Researcher: The target is a DUF6711 family protein from Paenibacillus, possibly just one domain of it.

Target: MISINGNTLPSPTTYKVSIQDLSKGERNVNGLLLLERIATKRKIDLGWKMLTQAQFATILTLVSAVFFEVEYQDPQAGRKTGTFYAGDRTAPALFYTNGVVQYSEVSFSIIER

Starting nanobody, numbered sequentially: QVQLQESGGGLVQPGGSLRLSCAASGDNFRILFVGWYRQAPGHQRELVAVKDSYGRTLYTESVKGRFTISRDNARKMVYLQMNSLKPEDTAVYYCNAIVAERRGGRLRPGDYWGQGTQVTVSS

A model of the two together, with the target as the first chain:
């Protein structure tokens, strides 16, 4: 379960949390690598097999701000909150089925500030 | 609050053309999806065309190649160009917009409909 600005998203069918360390490294005169961690950031990849137009509109509205607050399940820390921005988006296929416009294969990523 | 107003409907002969317009007005909104729907007497409202913010379009099968949905984001206008009109296109046509809007400091989706414009295709 994941929420943005206190609004629970439709349950994704793909949910991947990437933990990436940003580090600075130099070698001293003896060739030993000196490594300093600058930051640790999360990237969350989200995917839905099928969404209604209303569900997709809700998601697009929630990520329309430059930054937004996310509550998510983190593999290191359990339930966690953070400030994120929207990354890559994949344009989904459109369908009209049973009187309803639907979107398949919706995906996007959000990246910790 | 967003309001939609359609125009451009009327009576036309088979094979003719009409251009429907839909003006969106209001404060602090961005259009996410635009669409045209139609309803003939005794039938449910059905999709004619939809266009998303990425420019992708979907048309019901019976109008493909004859109708074109477009939008002018600067003027907040939505259009439906209807060519090669047939009697079965006779219906009330409704403009639909799904928007992202700020109300009371809160960003939320909104789903808005116009009042409809009659299109009649008859000899």

Where does it sit?

Modeller: Against a target helix running through Q53, A57 and T61, and the nearby loop and strands around P92, Y96 and Y103. All structures and binding changes here are computed predictions, not observations.

Researcher: How does binding shift with I98->F in the binder's CDR3?

Modeller: It is predicted to shift upward. Isoleucine meets only the target's Q53, while phenylalanine also covers A54 and A57, whose small side chains probably leave room for a ring. This mutant becomes the parent.

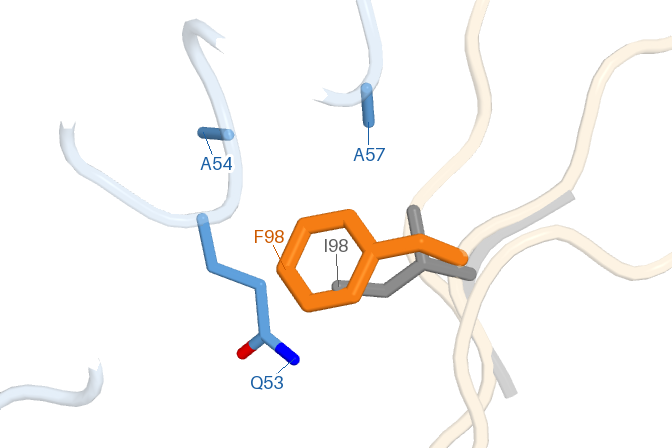
I98->F beside Q53, A54 and A57, with the old side chain gray, the new orange and target residues blue. Here and below, any dashes link polar atoms that lie close in one sampled model; a bond that most other predictions lack is treated as absent in the text.

Researcher: With R56->K in CDR2 and F98->L, would binding get stronger?

Modeller: No, it is expected to stay about the same. Lysine trades arginine's hydrogen bond to the target's P92 backbone for contact with L94. Leucine retains the target's Q53 and A57 but loses A54. The parent stays.

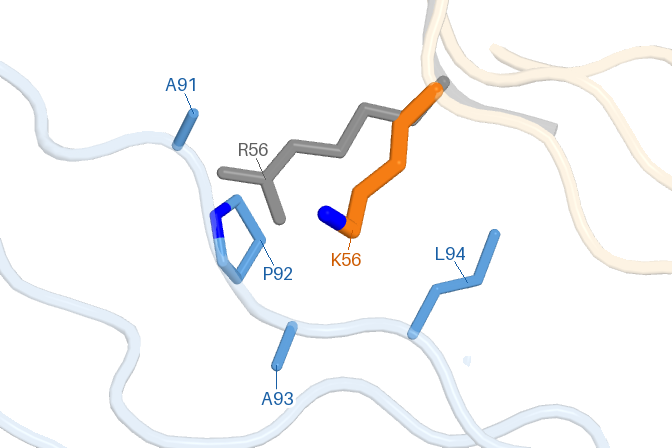
R56->K near target A91, P92 and L94.

Researcher: Does L107->W in CDR3 enhance affinity?

Modeller: No, predicted affinity is comparable. Tryptophan rests on the target's T61, S64 and A65, which leucine only grazes, but covering this fairly polar patch apparently earns little. It isn't kept.

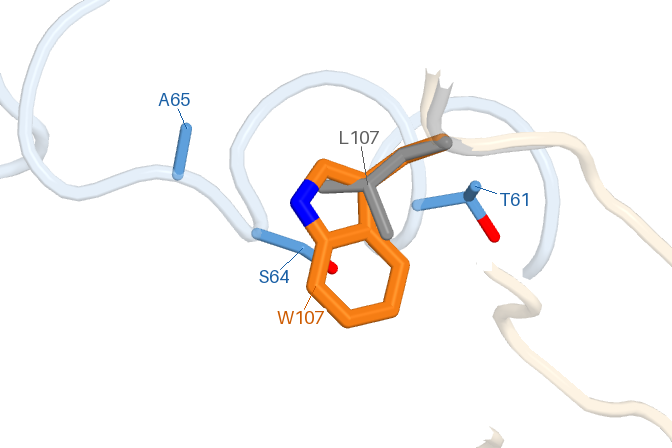
L107->W near target T61, S64 and A65.

Researcher: What shift comes with F33->Y in CDR1 and L58->R in CDR2?

Modeller: A steep predicted drop, with no reliable pose. In the parent, F33 nestles among the target's Q53, F56, A57, L60 and Y103, and L58 lies along L94, F95 and Y96. Both mutations bring polarity to largely hydrophobic surfaces, so either could be responsible.

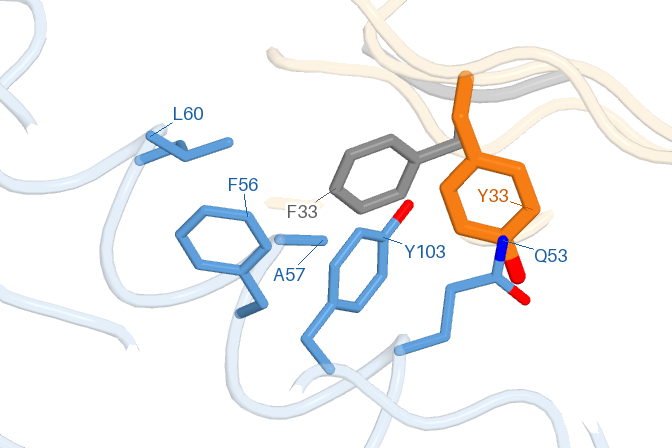
F33->Y on the parent's pose, with target F56, L60 and Y103.

Researcher: Would F33->Y alone strengthen binding?

Modeller: No, it is predicted to weaken it. Tyrosine keeps the target's Q53 and A57 but loses F56, L60 and Y103. The added hydroxyl probably keeps the ring from settling into that hydrophobic pocket.

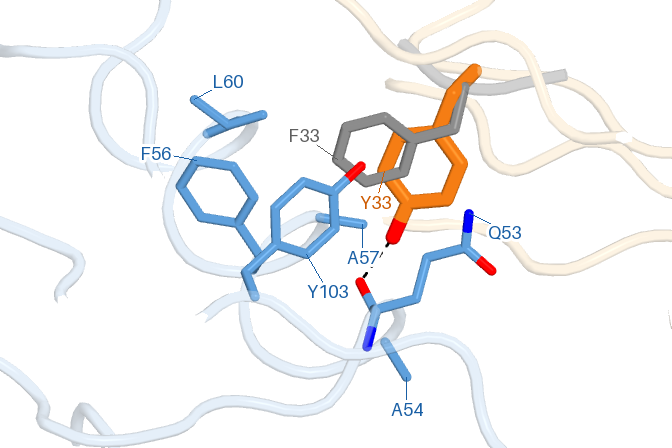
F33->Y near target Q53, F56, A57 and L60.

Researcher: Is affinity enhanced by F33->Q with D52->S in CDR2?

Modeller: No, computed affinity is greatly diminished, and the pose is uncertain. Glutamine removes the ring from that pocket, while serine shortens a side chain that meets the target's Y103. Their effects can't be separated.

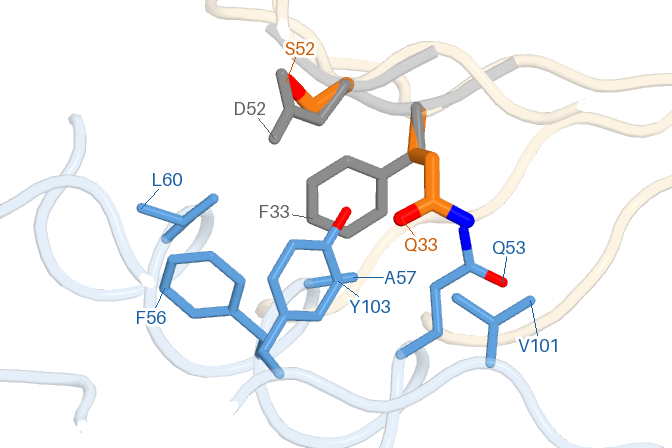
F33->Q and D52->S on the parent's pose, with target F56 and Y103.

Researcher: How does binding move with L32->T in CDR1 and F98->G?

Modeller: Sharply downward in the prediction, without a dependable pose. The parent's L32 touches the target's A57 and L60, and its F98 covers the same helix. Shrinking both probably strips away too much hydrophobic contact.

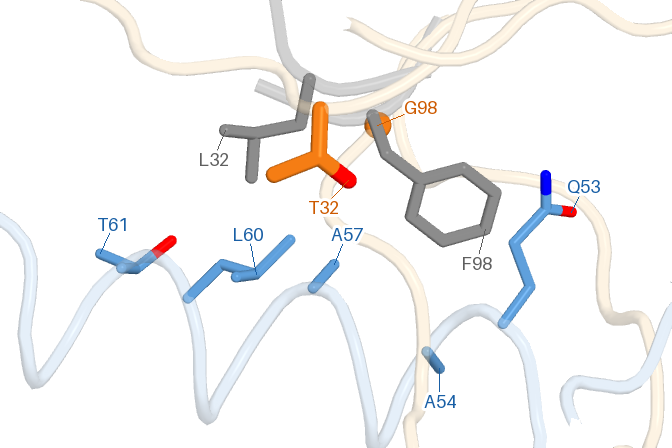
L32->T and F98->G on the parent's pose, with target Q53, A57 and L60.

Researcher: If the binder carried D52->E and R56->F, would it bind more tightly?

Modeller: No, the model expects weaker binding. The longer glutamate only skims the target's Y103. Phenylalanine still meets the target's A91, but its ring cannot hydrogen-bond to the P92 backbone. The binder's Y54 also loses some contact.

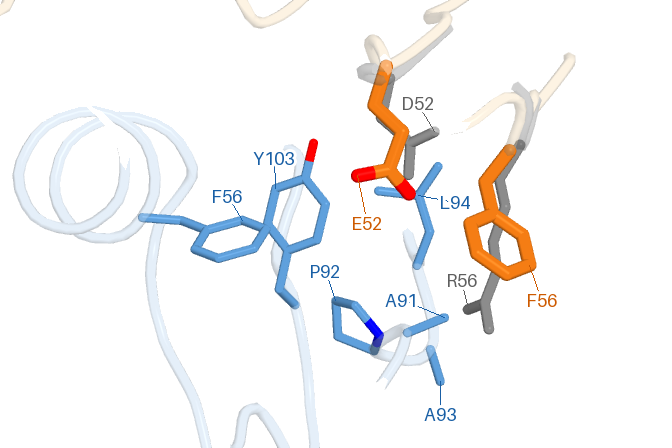
R56->F and D52->E near target A91, P92 and Y103.

Researcher: Does V99->K in CDR3 raise affinity?

Modeller: No, predicted affinity falls heavily. Valine only brushes the target's T61 and lysine makes no lasting contact, so direct contacts don't explain it. The binder's V50, D52 and Y54 all lose contacts, perhaps because a disturbed CDR3 changes how the nanobody sits.

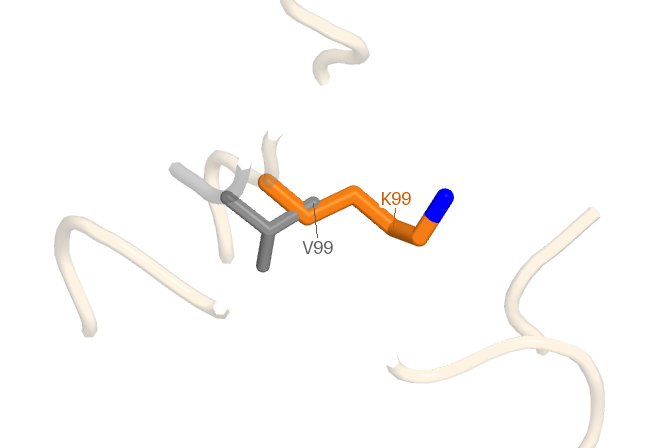
V99->K, with no target residue close enough to draw.

Researcher: Which way does binding go with Y54->W in CDR2 and R56->K?

Modeller: Upward, the model predicts. Tryptophan keeps tyrosine's contacts with the target's F56, A91 and P92, adds L60, R89 and T90, and hydrogen-bonds to the R89 backbone. Lysine gives up the bond to P92. The larger ring is the likelier contributor, though it isn't isolated. This mutant is the new parent.

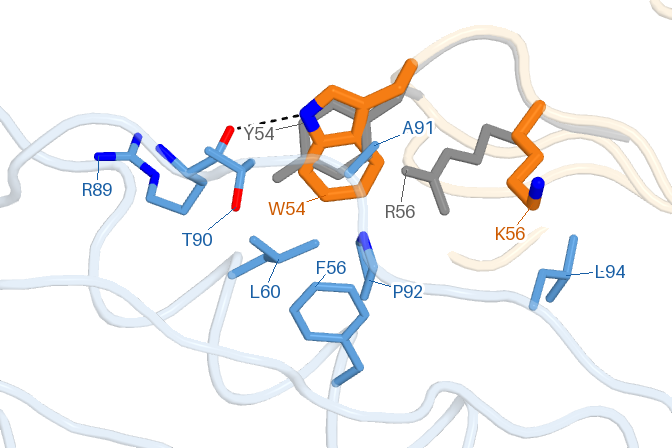
Y54->W and R56->K near target F56, L60, R89 and P92.

Researcher: Would D52->N with L58->M make binding stronger?

Modeller: No, it is predicted to be far weaker, with no trustworthy pose. Asparagine removes a charge beside the target's Y103, and methionine replaces a branched side chain along L94 to Y96. Both look conservative, and which one matters is unresolved.

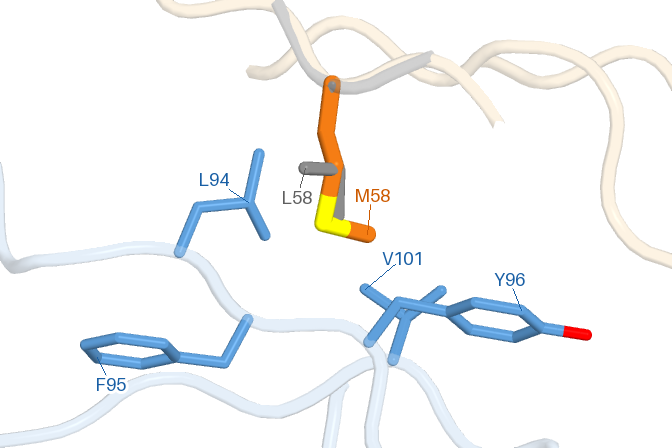
L58->M on the parent's pose, with target L94, F95 and Y96.

Researcher: Do K56->S and L58->A improve affinity?

Modeller: No, modelled affinity is diminished. Serine meets the target's L94, but alanine no longer reaches F95 or Y96, suggesting it is too short to span the strand. The binder's L47 and W54 also lose their hydrogen bonds to the target.

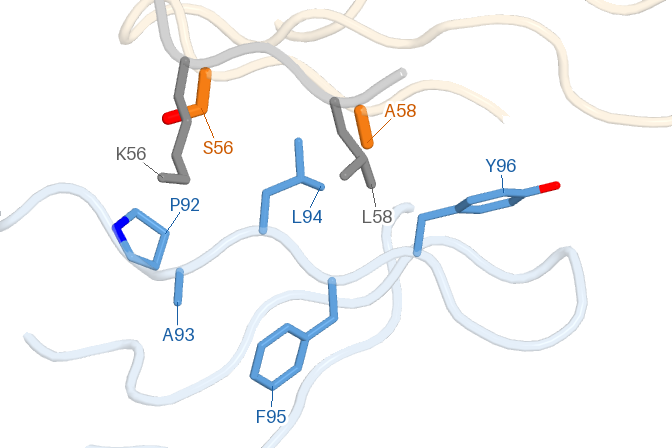
L58->A and K56->S near target L94, F95 and Y96.

Researcher: How does binding respond to W54->Y with F98->I?

Modeller: It shifts downward in the model. Restoring these starting residues gives up the target's L60 and R89 on one side and A54 and A57 on the other, consistent with larger rings covering these surfaces better.

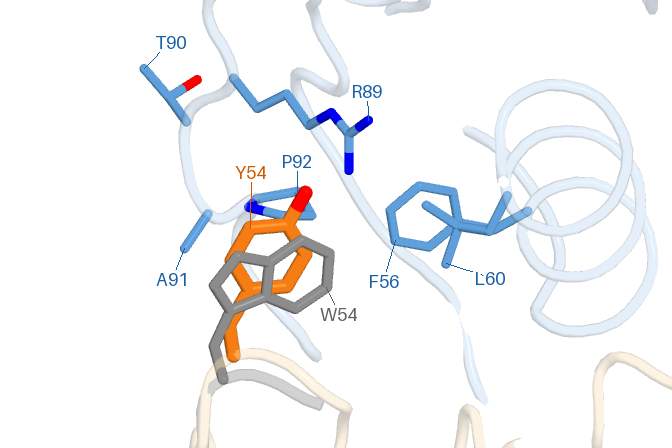
W54->Y near target F56, L60, R89 and P92.

Researcher: Would binding strengthen with F98->D?

Modeller: No, it is predicted to weaken greatly. Aspartate hydrogen-bonds to the target's Q53 and touches A57 but loses A54, and the binder's W54 loses its backbone bond. A hydrogen bond probably can't repay losing the ring and placing a charge against alanine.

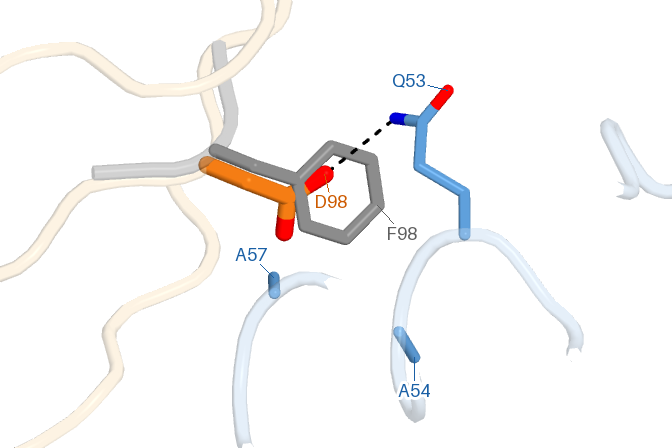
F98->D near target Q53, A54 and A57.

Researcher: Does W54->Q with V99->Q enhance affinity?

Modeller: No, predicted affinity is much lower, and no pose is convincing. One glutamine replaces the ring bridging the target's helix and loop, and the other alters a position where lysine fares badly. Either could account for it.

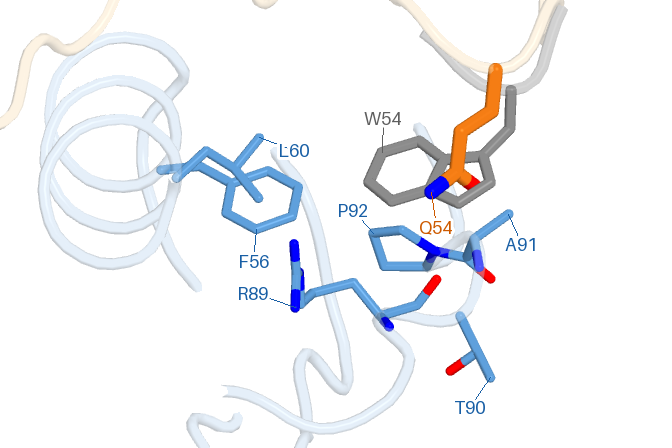
W54->Q on the parent's pose, with target F56, R89 and P92.

Researcher: How does binding shift with K56->Q and, in CDR3, D111->E?

Modeller: Upward, by prediction. Lysine hardly touches the target, whereas glutamine rests on its A91 and hydrogen-bonds to the P92 backbone, as arginine originally does. Neither acidic residue at binder position 111 makes steady contact, so glutamine is the plausible but unproven cause. Both carry forward in the new parent.

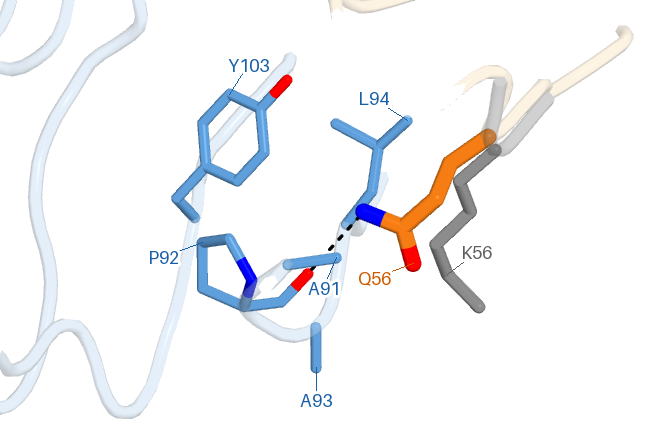
K56->Q near target A91, P92 and L94.

Researcher: With F98->I and R108->Q in CDR3, would binding get stronger?

Modeller: No, it is expected to weaken. Isoleucine gives up the target's A54 and A57, while arginine and glutamine alike only graze T61. The contacts point toward the lost ring.

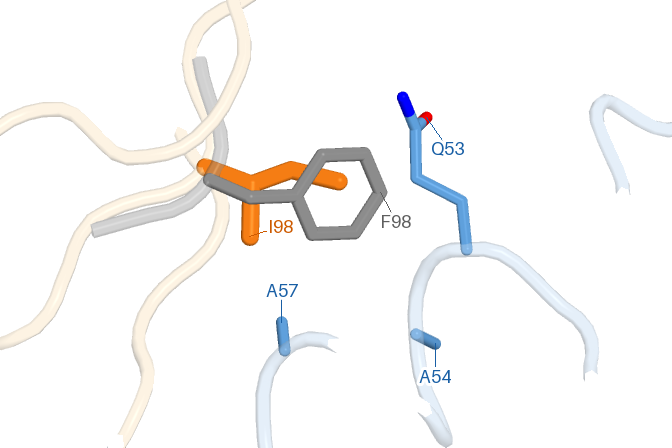
F98->I near target Q53, A54 and A57.

Researcher: Is affinity higher with Q56->Y and F98->N?

Modeller: No, computed affinity is far lower. Tyrosine loses the bond to the target's P92. Asparagine bonds to the target's Q53 but leaves A54, much as aspartate does. The binder's D52 and W54 lose hydrogen bonds too.

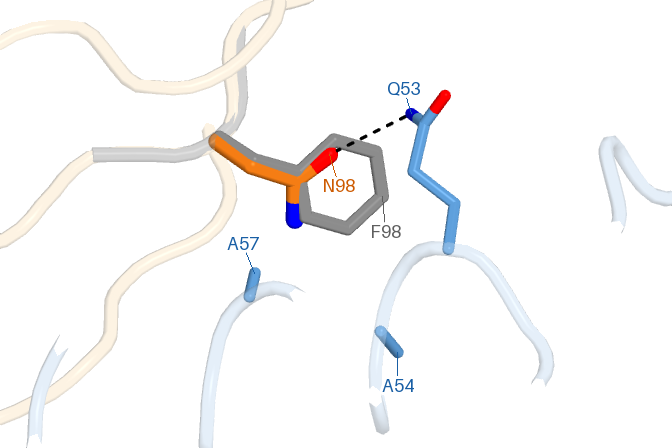
F98->N near target Q53, A54 and A57.

Researcher: And how does binding shift with F98->I alone?

Modeller: It is predicted to shift downward. Isoleucine again meets only the target's Q53, and the binder's D52 loses packing against Y103. With the mutation isolated, this supports the value of reaching along the helix. The parent stays.

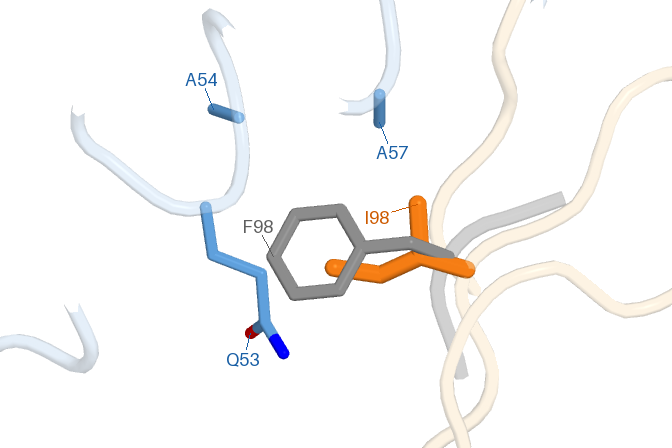
F98->I alone, near target Q53, A54 and A57.

Researcher: Which design is best overall?

Modeller: The one carrying Y54->W, R56->Q, I98->F and D111->E. It is predicted to bind far better than the starting nanobody, and its modelled interface is confident.

Final sequence: QVQLQESGGGLVQPGGSLRLSCAASGDNFRILFVGWYRQAPGHQRELVAVKDSWGQTLYTESVKGRFTISRDNARKMVYLQMNSLKPEDTAVYYCNAFVAERRGGRLRPGEYWGQGTQVTVSS

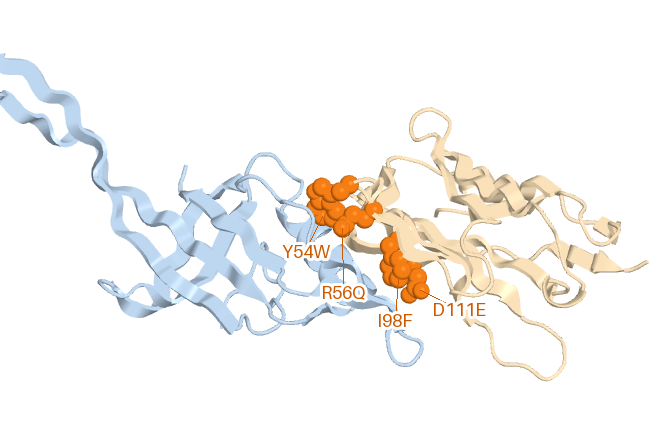
The final complex, with target pale blue, binder pale orange and changed side chains as orange spheres.

Researcher: So what does this target want from a binder?

Modeller: The predictions favor broad hydrophobic coverage with a few well-placed hydrogen bonds. On the target's helix, they favor phenylalanine at binder position 33, reaching F56 and L60, and at 98, covering Q53, A54 and A57. Leucine may also serve at 98.

In CDR2, they favor W54 spanning the target's helix and loop, Q56 bonding to the target's P92 backbone, D52 beside its Y103, and L58 along its L94 to Y96 strand. Those preferences, like keeping the binder's L32, rest on paired mutations and are less certain.

They argue against a hydroxyl at binder position 33, small or polar residues at 98, and lysine at 99, despite its distance from the target. Extra bulk at 107 brings no predicted gain.